How does a small helical protein grip a surface that mixes flexible methionines, exposed backbone and scattered charges? Nonpolar side chains need close-fitting partners, while polar groups need replacements for the water they lose. The strands and loops of the target, the copper chaperone PCu(A)C from Hyphomicrobiales, pose both problems at once. All structures and binding outcomes here come from prediction; nothing has been measured.

Target sequence: MRHCLTSPAARKIPTAKAKKLLPLLLTTTFITFCGATVASAAEVSIGDLKLSDSCIRAMLPGAQVAGGYLTITNTGQTADRLIAVSSERSGKAQIHEMAMDDDVMIMRELPEGLDIPAHESVKLAPGGYHLMLMDIADPLKEGQVSKVTLNFEKSGPVEIDVTVGPVAGSCLSQPS

Starting binder, 75 residues: SEEKIKENVKLILKFNKLVDKELKGFSDEEIREVKSGVSLVIPNLLDSESVEMIEKSAQKYYERLIKEAKERKAQ

Folding the sequences together gives this model.
Amino acid sequence: MRHCLTSPAARKIPTAKAKKLLPLLLTTTFITFCGATVASAAEVSIGDLKLSDSCIRAMLPGAQVAGGYLTITNTGQTADRLIAVSSERSGKAQIHEMAMDDDVMIMRELPEGLDIPAHESVKLAPGGYHLMLMDIADPLKEGQVSKVTLNFEKSGPVEIDVTVGPVAGSCLSQPS
Amino acid sequence: SEEKIKENVKLILKFNKLVDKELKGFSDEEIREVKSGVSLVIPNLLDSESVEMIEKSAQKYYERLIKEAKERKAQ
């Protein structure tokens, strides 16, 4: 007689209630699993400085260096200066700018560091200022996260986690 | 593009071999410094220049760095 029991509302109560609607509500958890947000370039603050949009480009096979980028925003009343950079993955790191010297492209180290004026944002990006990670024994690959330490003259050292992105294209893994 | 990336990998490997040949007998550190210097041009031009222009820039920089390394070694 199991097959003939189709009248849900009249006779017995609870088994029908327990089965009905709750499973449908739990399917919304399927959408929540999209929550693996790759907003890995989280904003980091030290003093009046905000560091955002950080990334490292993955290294091409045979390359000995990697380029790093970020935005530094000074919300304070006094200028600061990025004077040193280091990384756990590189033996040597420098602050560079791109320059044309006659018909040869060169990169020049900034020996006094990079000035961060009060109330301004300074962007390190292709065609401008860069972090250059050198003496890398184990090549940086897309998807890795590397710790980079930025040393500011007034604000002091700050460590950030930087995601390694593709070898070419945007330095951003995800827009805000 | 994937094809441009493959061509630039070939350029890196080409110049690494040229450095190894030209600086035979130099220390590993001296060789690495020149390889690092030559390869600095490639990632900065990868998005904006053709492979032909990247090769021309790398060749000129390679020649400069090789000359400088030999001059330092001679002193």

Each variant is built on and compared with the working design, the best one so far. All swaps are in the binder.

## Variant 1: L45I

Problem: What happens when L45I moves a side-chain branch closer to the backbone of helix 2?

Solution: Computed binding stays about the same. L45 rests against target M98 and M105, whereas isoleucine only grazes them, and binder D47 gains contact with target A168. The looser fit seems tolerated, but leucine stays.

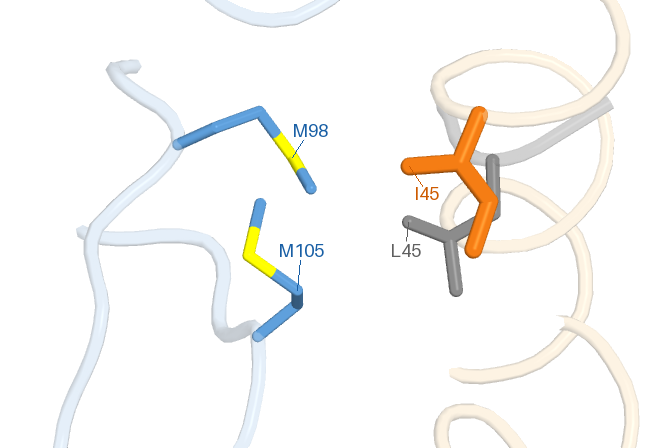
L45I beside target M98 and M105, with the old side chain gray, the new one orange and target residues blue. Here and below, any dashes link polar atoms that lie close in one sampled model; the discussion ignores those that don't recur across predictions.

## Variant 2: Y61V

Problem: Y61V replaces an aromatic ring on helix 3 with a small branched group. How does it fare?

Solution: The variant is predicted to bind better and becomes the working design. Both residues contact target I106. Binder K60 takes over from R64 in pairing with target D101, R64 hydrogen-bonds to the backbone of target M107, and binder L40 reaches target H130. These surrounding adjustments may account for the gain.

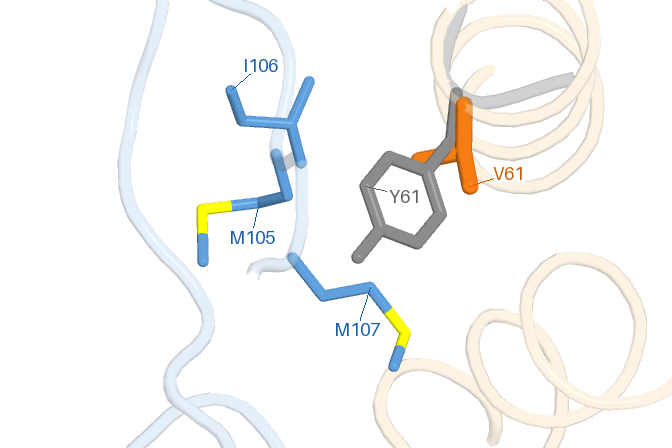
Y61V near target M105, I106 and M107, with the old binder laid onto the new pose.

## Variant 3: L13R, S36T, V61M

Problem: What comes of one swap in each helix, L13R, S36T and V61M?

Solution: Computed binding goes down, and none is kept. Position 13 remains marginal, brushing target P61 instead of G62. T36 adds target M134 to its V65 contact, and M61 adds target M107 to I106. However, binder V9 loses target L60, binder L40 loses target H130, and binder E33 loses its salt bridge to target K92. These losses may outweigh the additions, though no single swap can be blamed.

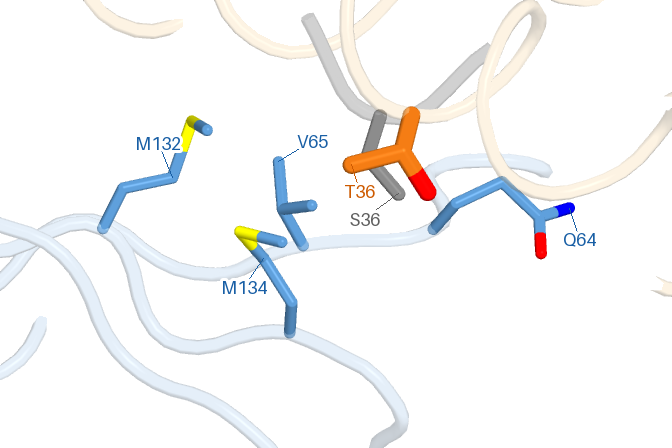
S36T with target Q64, V65, M132 and M134.

## Variant 4: R32V, V41L, L45V

Problem: How does helix 2 respond to R32V, V41L and L45V together?

Solution: This variant is predicted to bind far worse and is dropped. Beforehand, R32 forms a salt bridge with target D135, V41 meets target M107, and L45 meets target M98 and M105. Afterward, the binder cannot be placed reliably, so its contacts are unknown. Valine cannot form that salt bridge, but the three effects are inseparable.

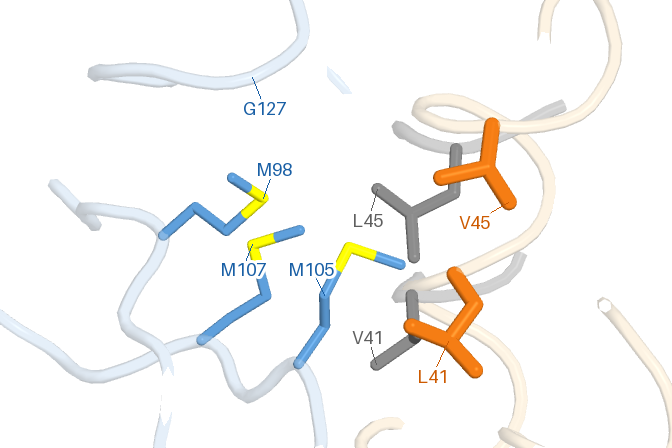
V41L and L45V with target M98, M105, M107 and G127.

## Variant 5: L40R

Problem: L40R puts a long, charged side chain on helix 2. Which way does the prediction move?

Solution: Computed binding goes down, so leucine remains. L40 nestles among target V65, M107, H130 and M132. Arginine keeps all but H130, and binder R64 loses its hydrogen bond to the backbone of target M107. This largely nonpolar patch probably offers a charge little compensation for leaving water.

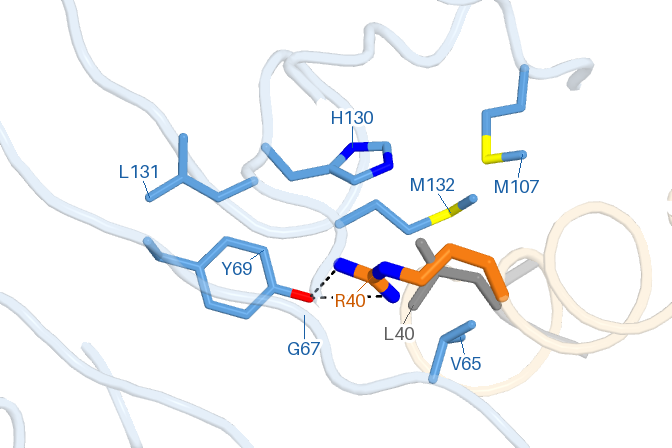
L40R among target residues including V65, M107, H130 and M132.

## Variant 6: P43L

Problem: What does P43L, within helix 2, do?

Solution: Computed binding goes up, and L43 is carried forward. Proline's backbone hydrogen bond to target R57 gives way to leucine's contact with target L60. Binder L46 also reaches target V167. Added nonpolar contact, and perhaps a more regular helix without proline, seem to outweigh two costs: binder N44 loses a backbone hydrogen bond with target G127, and binder R64 approaches the like-charged target R108.

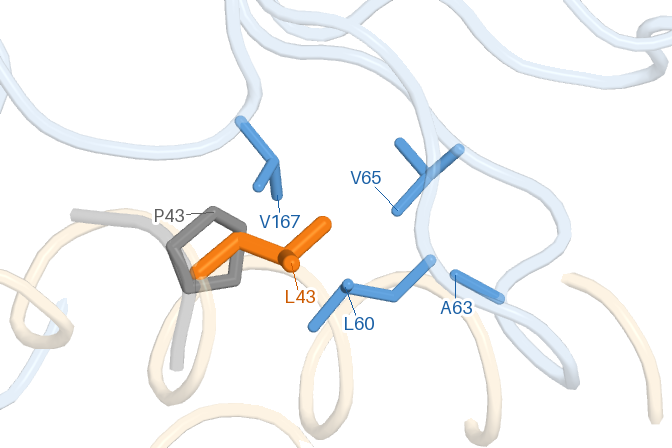
P43L with target L60, A63, V65 and V167.

## Variant 7: V41F

Problem: V41F introduces an aromatic ring on helix 2. What is the result?

Solution: The variant is predicted to bind worse and is set aside. Phenylalanine adds target M105 to valine's contacts with M98 and M107. Meanwhile, binder L45 loses target M105, and binder S57 and K60 lose hydrogen bonds to the target backbone at M105 and D101. With these neighbours, the ring appears to displace existing contacts.

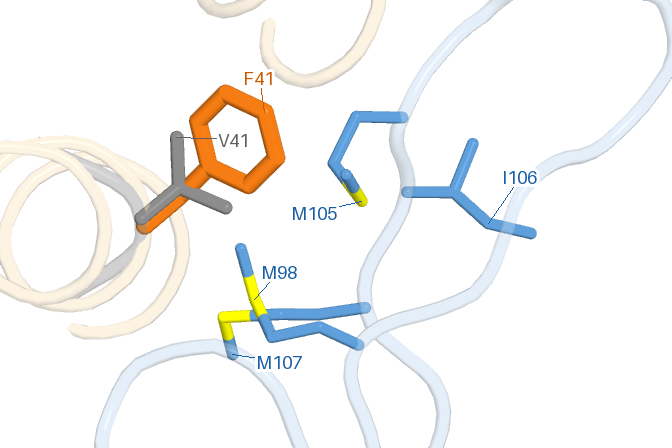
V41F beside target M98, M105, I106 and M107.

## Variant 8: N16H

Problem: N16H exchanges one polar side chain for another on helix 1. How do they compare?

Solution: Computed binding goes down sharply, and N16 is retained. Asparagine hydrogen-bonds to the backbone of target G62, which histidine hardly reaches. Binder I12 loses its contact with that glycine too. Hydrogen bonds depend on distance and direction, and the bulkier ring probably cannot reproduce the amide's geometry.

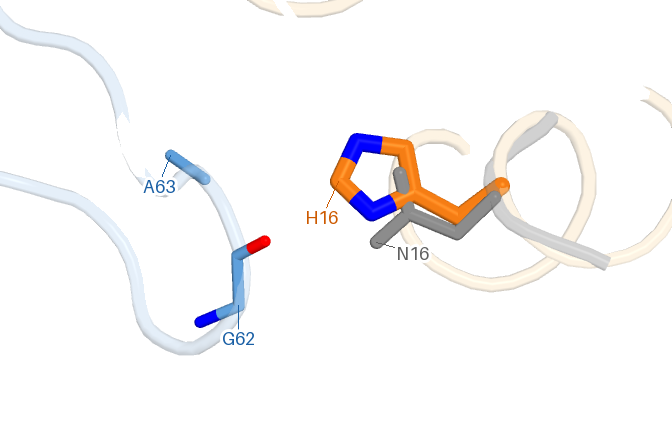
N16H beside target G62 and A63.

## Variant 9: I12A

Problem: What follows from I12A, which puts a small, helix-favoring residue in helix 1?

Solution: The alanine variant is predicted to bind worse, so isoleucine stays. I12 lies across target L60, G62 and A63, while alanine merely brushes L60. Binder V9, N16 and S39 also lose contacts with this loop, although binder L43 gains some with target R57. Isoleucine's bulk likely helps seat the whole loop.

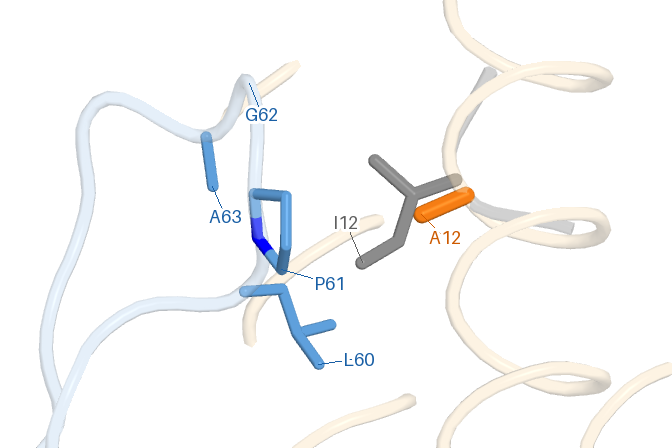
I12A with target L60, P61, G62 and A63.

## Variant 10: V61Y

Problem: V61Y returns tyrosine to helix 3, now with L43 present. What happens?

Solution: Computed binding goes up, and tyrosine rejoins the working design. It spans target I106 and M107, where valine meets only I106. Binder V41 loses target M98, and binder K60 and R64 lose hydrogen bonds to the target backbone. The opposite swap is favored in variant 2, so the preference may depend on P43L, but the contacts do not clearly explain the reversal.

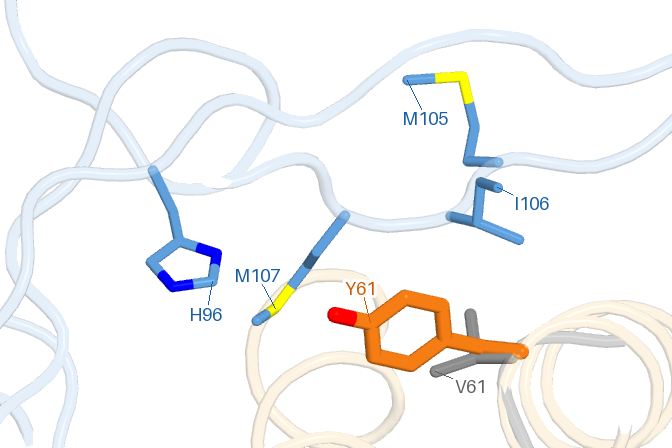
V61Y with target H96, M105, I106 and M107.

## Variant 11: S57L

Problem: How does S57L, a polar-to-nonpolar swap on helix 3, turn out?

Solution: It is predicted to bind far worse and is not kept. Serine's hydrogen bond to the backbone of target M105 becomes a nonpolar contact with that residue. Binder N44 loses hydrogen bonds to target Y69 and H130, and binder K60 loses its salt bridge to target D101. New bonds from binder N44 and Y61 to the target backbone apparently do not compensate. The wider disturbance may matter more than serine's own bond.

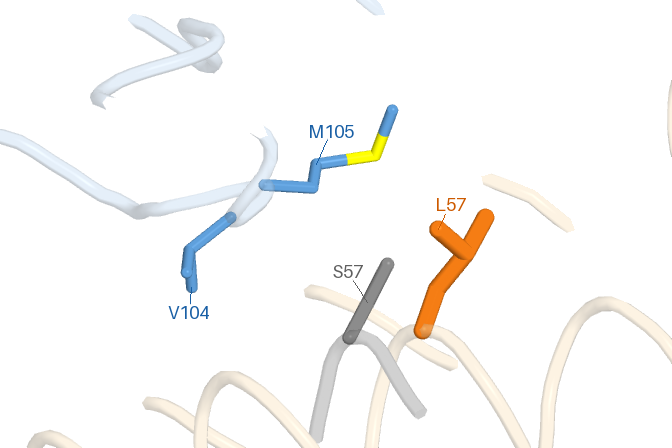
S57L beside target V104 and M105.

## Variant 12: L40Y, L46V, Y61L

Problem: What is the joint effect of L40Y and L46V on helix 2 and Y61L on helix 3?

Solution: Computed binding goes down steeply, and all three are discarded. Y40 keeps leucine's partners, adds target G67 and hydrogen-bonds to target H130, while binder N44 loses its own bond to that histidine. V46 still meets target A168, but L61 lets go of target I106 and M107. The salt bridge from binder R32 to target D135 also disappears. Competition for the histidine and a looser helix 3 are both plausible causes.

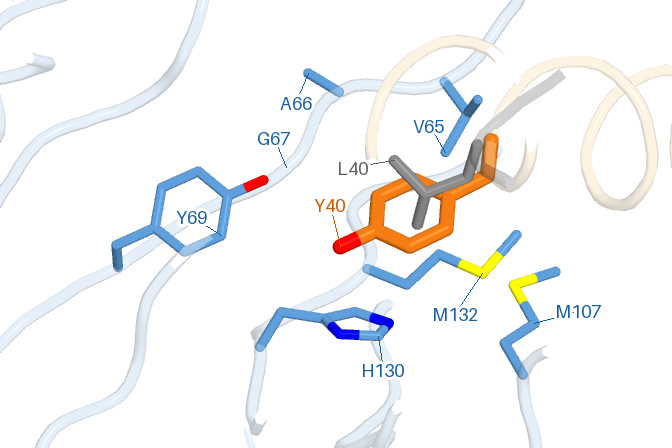
L40Y among target residues including V65, G67, M107, H130 and M132.

## Variant 13: E33M

Problem: E33M trades a charge on helix 2 for a flexible nonpolar chain. What changes?

Solution: Predicted binding holds roughly level, and E33 stays. Glutamate's salt bridge with target K92 is replaced by methionine lying against target K92 and M134. The two kinds of contact may be of similar value here.

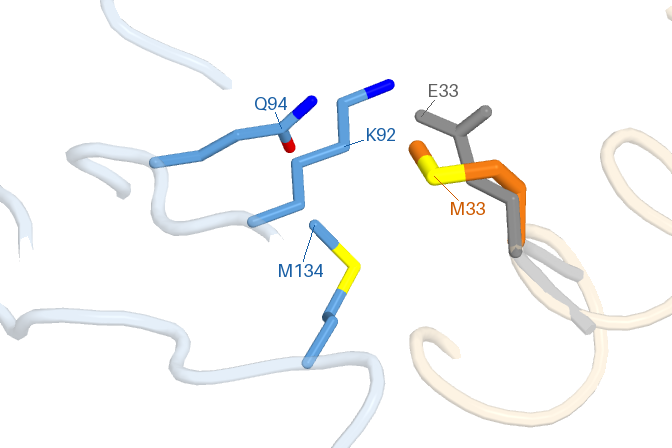
E33M with target K92, Q94 and M134.

## Variant 14: K21E

Problem: What does reversing a charge on helix 1 with K21E do?

Solution: Computed binding is essentially unchanged, so lysine remains. Neither side chain makes lasting contact with the target, which probably explains the indifference.

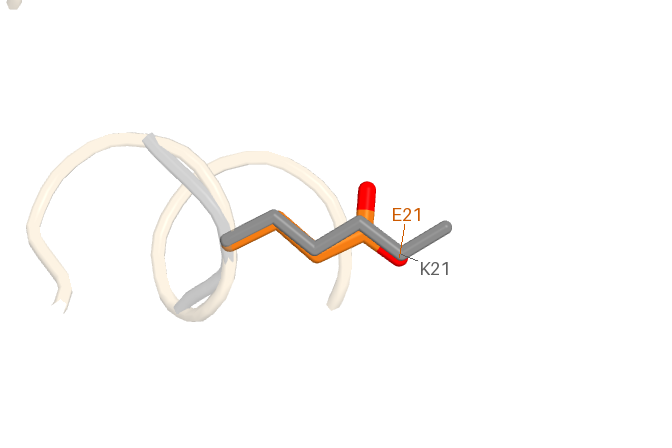
K21E, with no target residue close enough to be drawn.

## Variant 15: N8I, V41F, S57K

Problem: N8I, V41F and S57K alter all three helices. How does the combination fare?

Solution: It is predicted to bind better, and all three swaps are adopted. I8, like asparagine, only skims target L60. F41 extends valine's contact with target M107 to M98, M105 and I106. K57 lies against target M105 instead of bonding to its backbone. Binder I5 gains target L60 and binder Y61 bonds to the backbone of target M107, while binder L40 loses target H130 and binder K60 loses salt bridges to target D101 and D102.

Unlike in variant 7, binder L45 keeps its hold on target M105. The ring may fit better in its changed surroundings, but no swap can be credited alone.

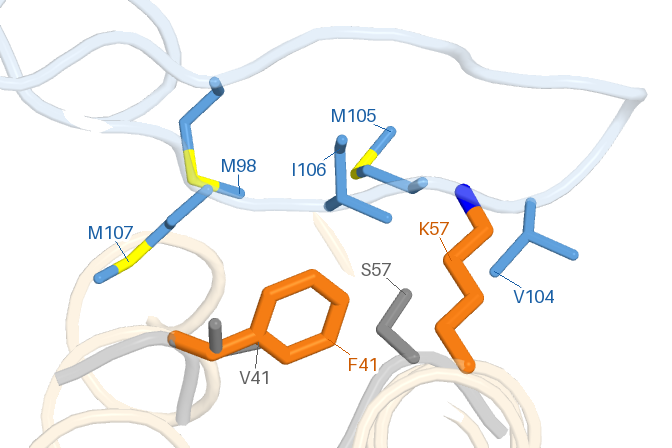
V41F and S57K with target M98, V104, M105, I106 and M107.

## Variant 16: L46I

Problem: How does L46I, an exchange of isomers on helix 2, affect the design?

Solution: There is little change in computed binding, and leucine is kept. Its contact with target A168 becomes a light touch on both V167 and A168, suggesting that exact shape matters little here.

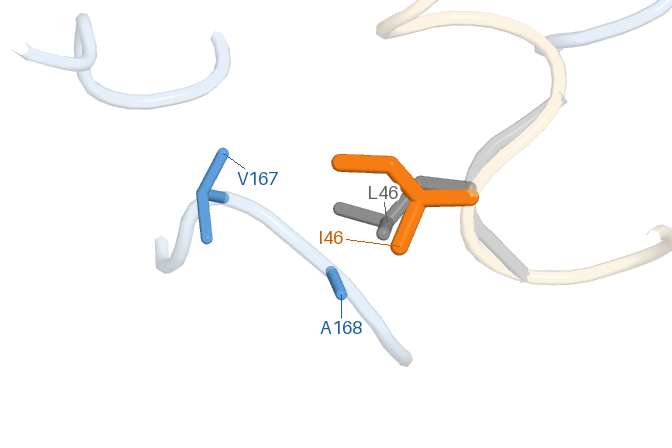
L46I beside target V167 and A168.

## What the target wants

The best design is variant 15. It carries N8I, V41F, P43L and S57K, has a confidently modelled interface, and is predicted to bind far better than the start.

Final sequence: SEEKIKEIVKLILKFNKLVDKELKGFSDEEIREVKSGVSLFILNLLDSESVEMIEKKAQKYYERLIKEAKERKAQ

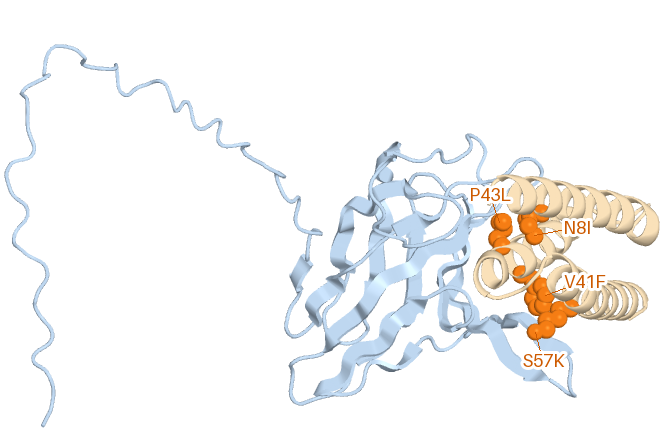
The final complex, with the target pale blue, the binder pale orange and side chains that differ from the start as orange spheres.

The predictions favor nonpolar cover on two parts of the target. The loop from L60 to A63 takes aliphatic side chains at binder I5, V9, I12 and L43. The methionine-rich strands take leucine at binder position 40, leucine or isoleucine at 45, and aromatic rings at 41 and 61, although the value of those rings appears to depend on the rest of the binder.

They also favor well-placed polar groups: binder N16 bonding to the backbone of target G62, and binder N44 to target Y69 and H130. Binder R32, E33, D47 and R64 pair with target D135, K92, R57 and D101, respectively, though methionine serves about equally at 33.

The predictions argue against shrinking binder I12 to alanine, or placing histidine at 16, arginine at 40 or leucine at 57. Several variants gain contacts at the swapped position yet are predicted to bind worse, so judge each swap also by what its neighbours keep.